# Tuning a nanobody against a DUF493 protein

The target is a DUF493 domain-containing protein from an Anaerolineaceae bacterium, possibly one domain of it, and the binder is a nanobody.

Target sequence: MDEQSQPQLEFPLLFPLRIIGEEAEDFEEFVLEIVRRHVPDLLSENVVSRLSREQRYRSISVEFIAQNRAQVDNLCQELSQHKRIKMLL

Starting design: QVQLQESGGGLVQPGGSLRLSCAASGSELYTDTTGWYRQVPGKERELVATILFSSFPNFADSARGRFTISRGNAKNTVYLQMNNLKPEDTAVYYCWSYDIQRRDVDTWGQGTQVTVSS

Predicted structure:
């Protein structure tokens, strides 16, 4: 049984997350469908989509009020399971 | 203001392993997204691995399956374990952090050289 000395954040907090994958017409919709399962009240003004200058990658930046660590962990875990998602920041 | 110091770089043969450390001073890393970039001379820095404040790691394709990233028991340390190293991994490795709560500018370490050669 591991002793835990882990980072602690004070929740609720405004959590920024950047989700990067290969550009496709449906990439934003794909990402937001996943995010909204964990953040059903995600506002559209808190989503920014950017295409890389070489147009190969798209970055979806979201900001939301995270209620607890489990919410963030579950979202990141689900996102990371998809091969279309190349990096989380 | 946090300051980052990398260590653990060096010369290793192909197929070998190295463990890089990033230690923070002046503040704590426990609320940060932290990660590693690397830079080959004449090229832009590239992202290698991150670990979100939730302790969830993620990796660039070039590192996936060979590298692991973790936080130390102390609030101020992050490690990059690099296995099965290849000559293409030769670079200066930089620790990087971003404080999620303060949304501060990115903080970078001074870098540690990793050289993989036969």
């Amino acid at each position: 049984m591991d002793e835990q000395s882990q980072p602690q954040l004070e929740f609720p907090l405004l959590f920024p997350l950047r989700i990067i994958g290969e550009e496709a017409e449906d990439f934003e919709e794909f990402v937001l469908e996943i995010v909204r399962r964990h953040v059903p009240d995600l506002l559209s003004e808190n989503v920014v989509s950017r295409l890389s200058r070489e147009q190969r990658y798209r970055s979806i930046s979201v900001e939301f009020i995270a209620q607890n660590r489990a919410q963030v962990d579950n979202l990141c875990q689900e996102l990371s399971q998809h091969k279309r998602i190349k990096m989380l920041l | 203001q946090v300051q980052l110091q990398e260590s653990g770089g060096g010369l290793v043969q192909p197929g070998g392993s190295l463990r890089l450390s990033c230690a923070a001073s002046g503040s704590e890393l426990y609320t940060d997204t932290t990660g590693w970039y690397r830079q080959v001379p004449g090229k832009e820095r590239e992202l290698v691995a991150t670990i979100l404040f939730s302790s969830f790691p993620n990796f660039a394709d070039s590192a996936r399956g060979r590298f692991t990233i973790s936080r130390g028991n102390a609030k101020n340390t992050v490690y990059l374990q690099m296995n099965n190293l290849k000559p293409e991994d030769t670079a200066v490795y930089y620790c990087w952090s971003y404080d999620i709560q303060r949304r501060d500018v990115d903080t970078w370490g001074q870098g540690t050289q990793v050289t993989v050669s036969s």

All structures and outcomes here are computed predictions, not laboratory measurements. Residues are numbered sequentially along each chain, without an antibody numbering scheme.

The starting design rests its CDR1 residues Y30 and T31 against the target's P7–L9 loop. In CDR2, F53 meets target L9, F11, F15 and V72, while F56 lies against a helix at C76, Q77 and S80. Binder T50 and N58 hydrogen-bond to the backbone of target L88, on a strand also contacted by binder L47 and L52. In CDR3, I100 covers target F15 and P16. Binder E44, D61 and R103 form salt bridges with target R53, K86 and E63, respectively.

Each mutant is built on the parent sequence, meaning the best design so far. Mutations always refer to the binder.

## Y30H, L52Q and F56Y

This mutant is predicted to have lower affinity than the parent sequence, which is kept. Y30 contacts target P7 and Q8, L52 contacts L88 and L89, and F56 contacts the helix, but the mutant cannot be placed reliably. A polar glutamine may suit the strand's leucines poorly, though the three effects cannot be separated.

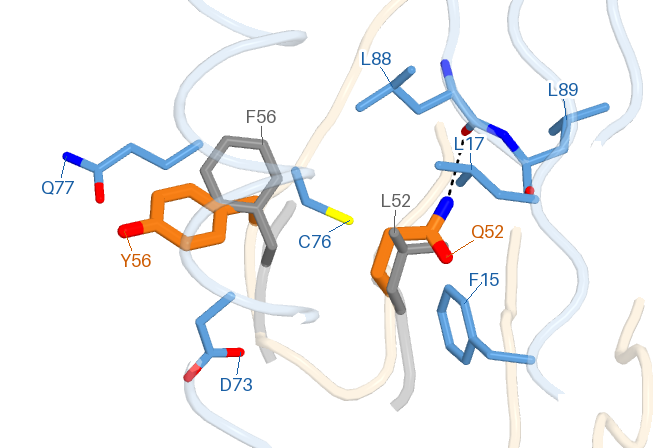
F56Y and L52Q near target C76, Q77, L88 and L89, with old side chains in gray, new ones in orange and target residues in blue. The close-ups each come from a single predicted structure, whose polar contacts are dashed; the discussion ignores those that don't recur across predictions.

## L52T and R103P

This pair is a predicted loss for binding and is dropped. Threonine offers target L88 and L89 less hydrophobic surface than leucine, and proline cannot form the salt bridge to target E63. Either could matter, and the mutant's position is too uncertain to tell.

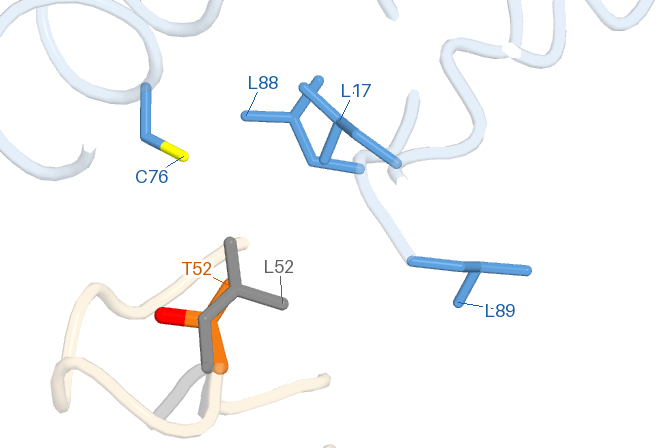
L52T with target L17, C76, L88 and L89.

## T31L, T33W and L52F

What these mutations do is reduce predicted binding, so the parent sequence stands. T31 rests on target L9, T33 grazes L89, and L52 lies against L88 and L89. All three side chains grow, so crowding is plausible, but no dependable structure confirms it.

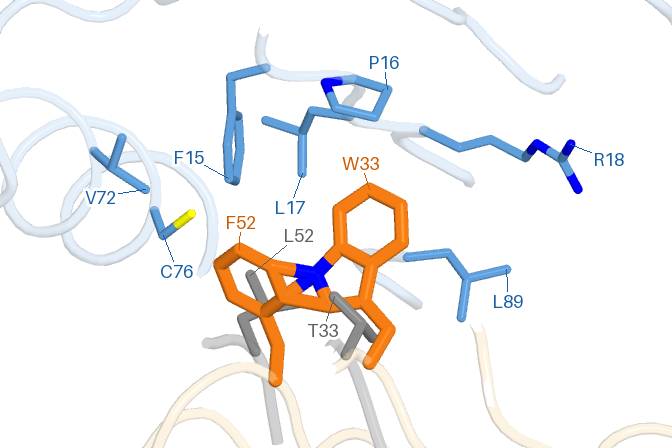
L52F and T33W with target F15, P16, L17 and L89.

## N58L and R103G

Relative to the parent sequence, this pair weakens the modelled association and is discarded. Leucine lacks the amide with which N58 can hydrogen-bond to the target's L88 backbone, and glycine has no charge to offer target E63. Losing these polar anchors is a possible cause, although the new arrangement is unresolved.

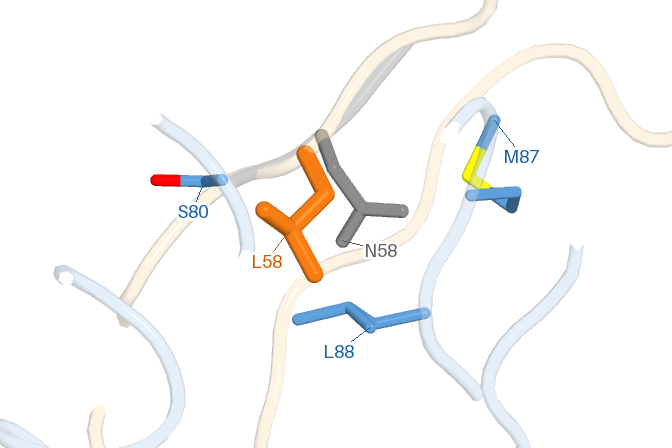
N58L with target S80, M87 and L88.

## F56L and I100E

These mutations are predicted to reduce affinity and are not kept. Leucine removes the flat ring from the target helix, while glutamate brings a charge to the nonpolar site on target F15 and P16. Burying a charge is generally costly, but without a trustworthy placement this remains an inference.

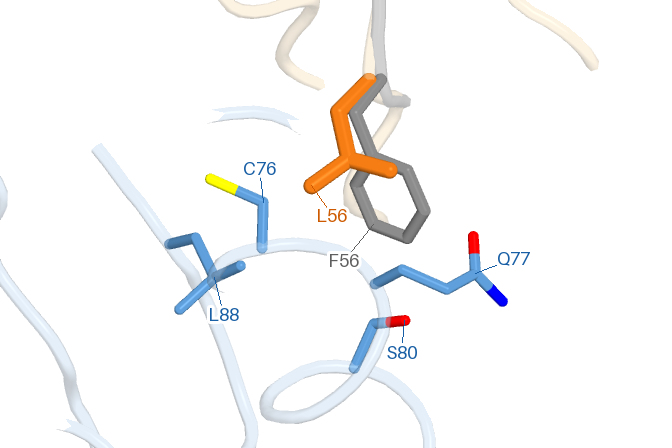
F56L laid onto the earlier design's pose, with target C76, Q77, S80 and L88.

## T33H

T33H is roughly binding-neutral in the prediction, and the parent sequence is unchanged. Threonine only brushes target L89, so there may be little to lose. The histidine mutant has no reliable placement, however, which makes this weak evidence of tolerance.

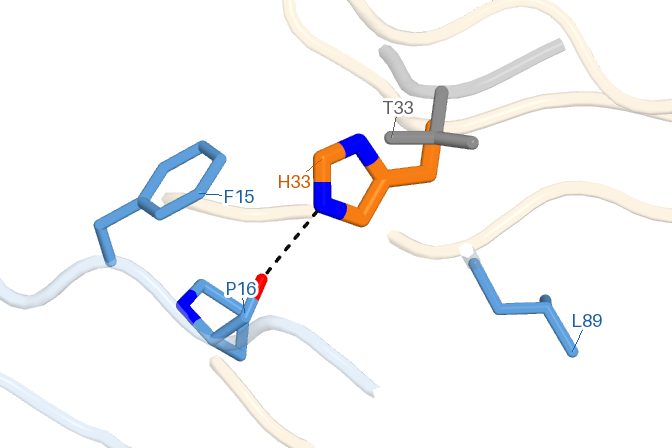
T33H with target F15, P16 and L89.

## Y30S and D104P

What this pair does is boost predicted binding, and the mutant becomes the parent sequence. S30 keeps tyrosine's contact with target P7 but gives up Q8. Position 104 in CDR3 has no consistent target contact before or after. Elsewhere, binder F53 leaves target F11, and binder E44 approaches the like-charged target E54. These contacts do not explain the gain, though proline might help by stiffening CDR3.

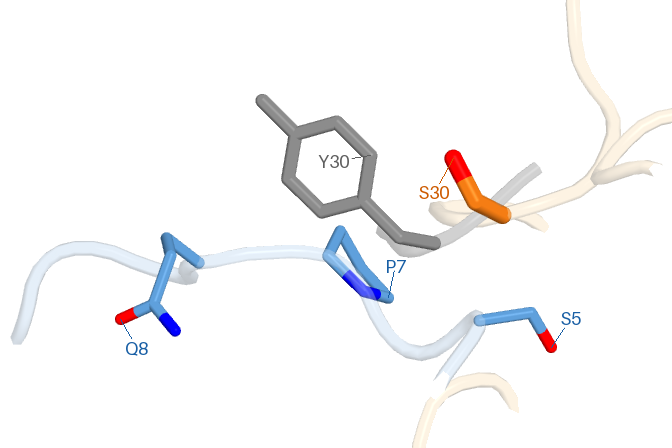
Y30S with target S5, P7 and Q8.

## F53A

F53A greatly strengthens the modelled association and is carried forward. Phenylalanine contacts target L9, F15 and V72, whereas alanine reaches only L9. Yet binder S54 now settles on target F15, binder R71 on P7 and binder R103 on P16, while binder L52 and Y98 lose their hold on target C76 and P16, respectively.

This single mutation suggests that the ring obstructs a better fit. A side chain can touch many hydrophobic residues and still keep its neighbours from seating well.

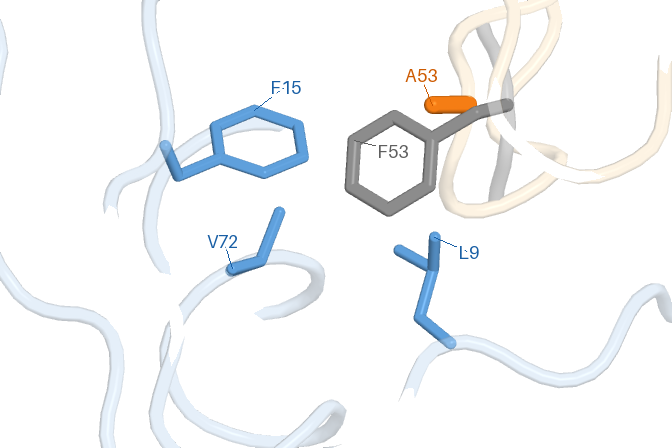
F53A with target L9, F15 and V72.

## E28T, Y98W and Q101I

This trio is predicted to enhance affinity, and all three enter the parent sequence. In CDR3, W98 rests against target P16, which tyrosine only skims. Position 101 still just brushes target L13, and position 28 in CDR1 remains without a steady partner. Binder I100 also gains target L9, and binder R103 gains a hydrogen bond to the target's L14 backbone. A broad indole ring suits a proline surface, but the credit belongs to the group.

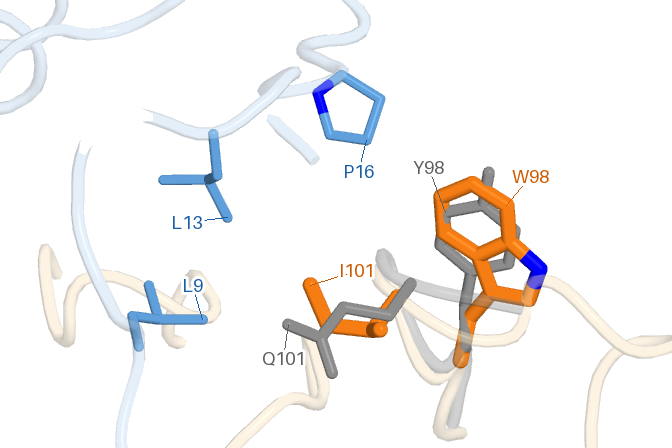
Y98W and Q101I with target L9, L13 and P16.

## A53M and I100W

This pair is a large predicted loss for binding and is set aside. M53 adds target F15 to alanine's L9 contact, but W100 keeps only P16 from isoleucine's L9, F15 and P16. Binder T31 and L47 lose target L9 and L89, and the salt bridge to target R53 breaks. Despite new contacts with target M87 and L88, the added bulk appears to unseat the binder.

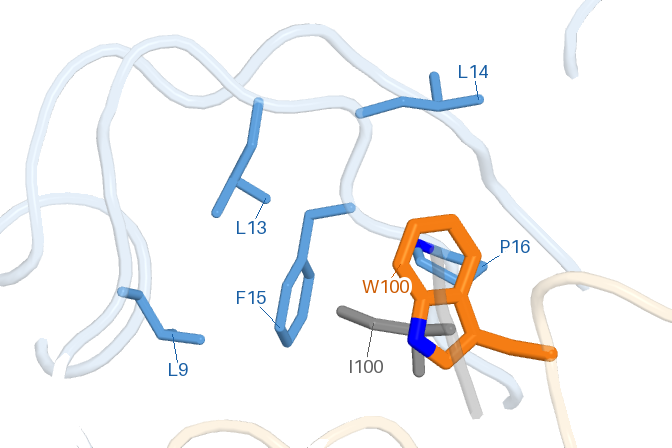
I100W with target L9, F15 and P16.

## S54T and I101V

These mutations leave predicted binding about as it was, and the parent sequence stays. Like serine, T54 contacts target F15 and V72 and hydrogen-bonds through its backbone to target R69, against which it now also rests. V101 only grazes target L9 and L13. Both changes are conservative, and the main contacts survive.

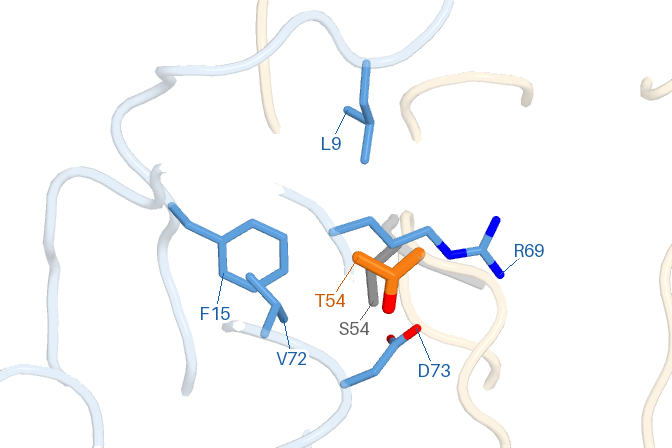
S54T with target F15, R69 and V72.

## S54L

S54L does not appreciably alter the modelled association and is not adopted. Leucine keeps serine's contacts, including the backbone hydrogen bond, and extends to target L9 and F11. Other gains appear at target M87 and L88, but binder A53 loses target L9 and binder R103 loses its bond to L14. The gains and losses may simply cancel.

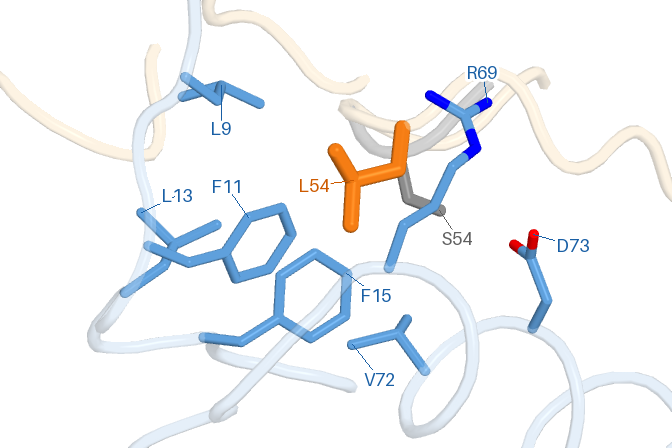
S54L with target L9, F11, F15, R69 and V72.

## F56H, F59H and W98I

This mutant is predicted to reduce affinity sharply and is dropped. F56 spans target C76, Q77, S80 and L88, whereas H56 keeps C76 and hydrogen-bonds to S80. I98 loses tryptophan's contact with target P16, and position 59 in CDR2 stays marginal beside target K86 and M87. The salt bridge to target R53, the bond to target L14 and binder I100's contact with L9 also disappear. One new hydrogen bond seems poor compensation for so much lost surface.

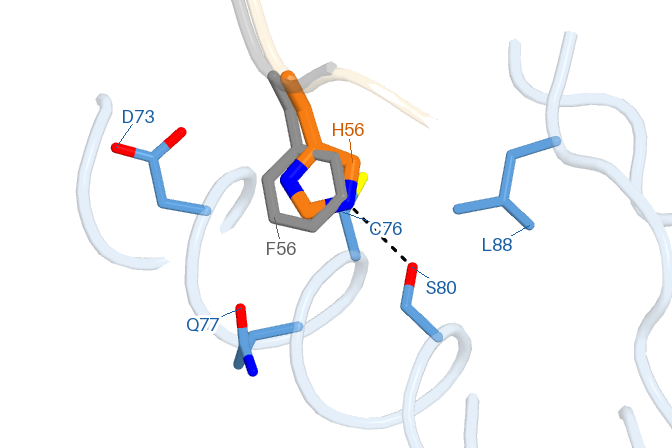
F56H with target C76, Q77, S80 and L88.

## A53W and S55E

This pair is a major loss for predicted binding, so the parent sequence holds. W53 reaches beyond target L9 to F11, L13, F15 and V72, yet binder I100 loses L9 and binder R103 loses its bond to L14. E55, like serine, only skims target R69 and forms no salt bridge. Bulk at position 53 again appears to displace useful contacts, although glutamate may contribute to the loss.

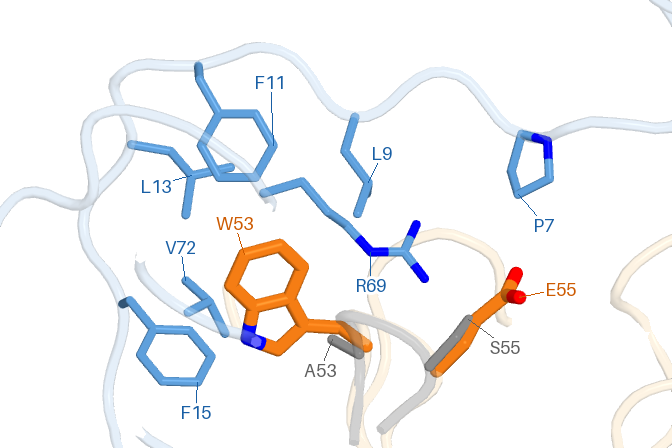
A53W and S55E with target L9, F11, F15, R69 and V72.

## F56D and I101D

What these mutations do is cut predicted binding severely, and neither is kept. Aspartate replaces both the ring lying against the target helix and the isoleucine near target L13. No credible placement emerges, but short, charged side chains are probably a poor match for these largely uncharged surfaces.

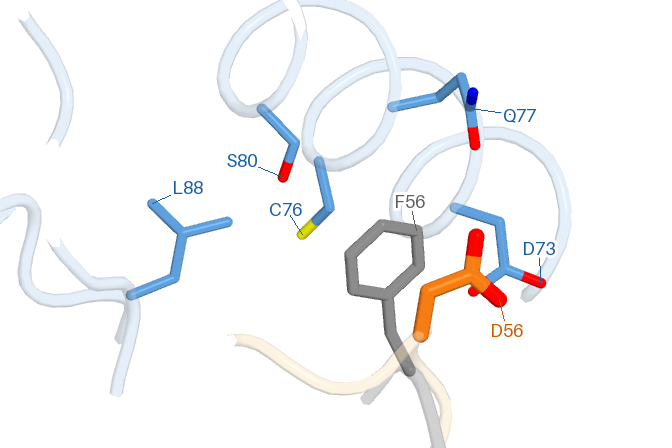
F56D laid onto the earlier design's pose, with target D73, C76, Q77, S80 and L88.

## F59W and R103L

Relative to the parent sequence, this pair weakens the modelled association and is not retained. W59 remains as marginal as phenylalanine at target K86 and M87. L103 loses all that arginine provides: the salt bridge to target E63, the hydrogen bond to the L14 backbone and the contact with P16. This is the likelier cause, and small gains at target E54 and M87 do not offset it.

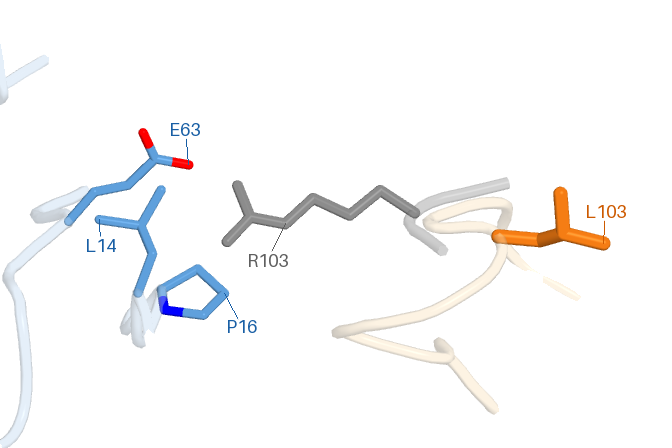
R103L with target L14, P16 and E63.

## T33N, S54I and I101T

These mutations are predicted to reduce affinity, leaving the parent sequence in place. T33 by now rests on target L89, which N33 merely brushes. I54 keeps serine's contacts and adds target D73, while position 101 trades a faint touch on target L13 for one on L9. Binder R103 loses target L14 and P16. The looser hold at positions 33 and 103 may explain the result, but no mutation is isolated.

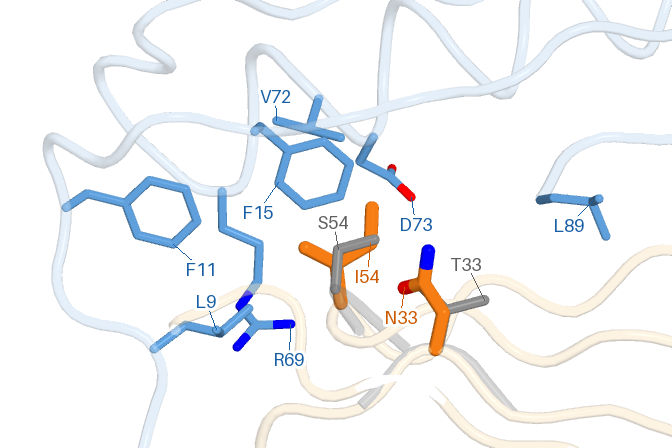
S54I and T33N with target F15, V72, D73 and L89.

## The final design

The best design carries E28T, Y30S, F53A, Y98W, Q101I and D104P. Its interface is modelled with confidence, and it is predicted to bind far better than the starting design.

Final sequence: QVQLQESGGGLVQPGGSLRLSCAASGSTLSTDTTGWYRQVPGKERELVATILASSFPNFADSARGRFTISRGNAKNTVYLQMNNLKPEDTAVYYCWSWDIIRRPVDTWGQGTQVTVSS

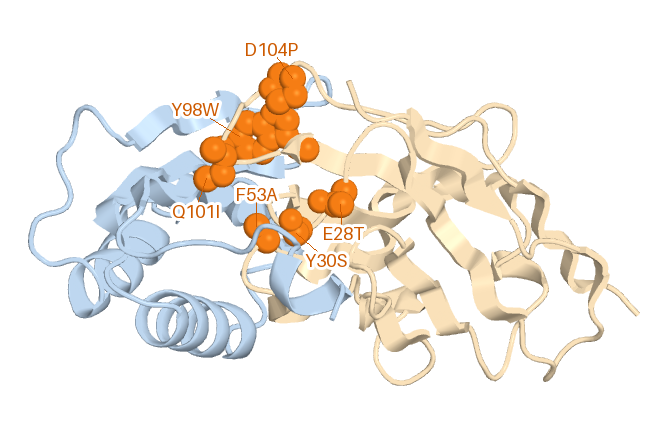
The final complex, with the target in pale blue, the binder in pale orange and side chains that differ from the start as orange spheres.

## What this target wants from a binder

The predictions favor close, uncrowded coverage of target L9, F15 and P16. The clearest preference is for a small side chain, alanine, at binder position 53, accompanied here by a branched I100 and an aromatic W98. Position 54 accepts serine, threonine or leucine, each keeping the backbone bond to target R69.

Elsewhere, the favored designs keep the F56 ring against the target helix, and hydrophobic L47 and L52 with compact T33 against target L89. Binder T50 and N58 hydrogen-bond to the target's L88 backbone. Binder R103 links target E63, L14 and P16, while the acidic E44 and D61 pair with target R53 and K86.

The predictions argue against bulk at binder position 53 and, less firmly because those mutations come in groups, against replacing L52, F56, I100 or R103 or placing acids on nonpolar surfaces. Extra contacts appear to help only when the rest of the interface stays seated.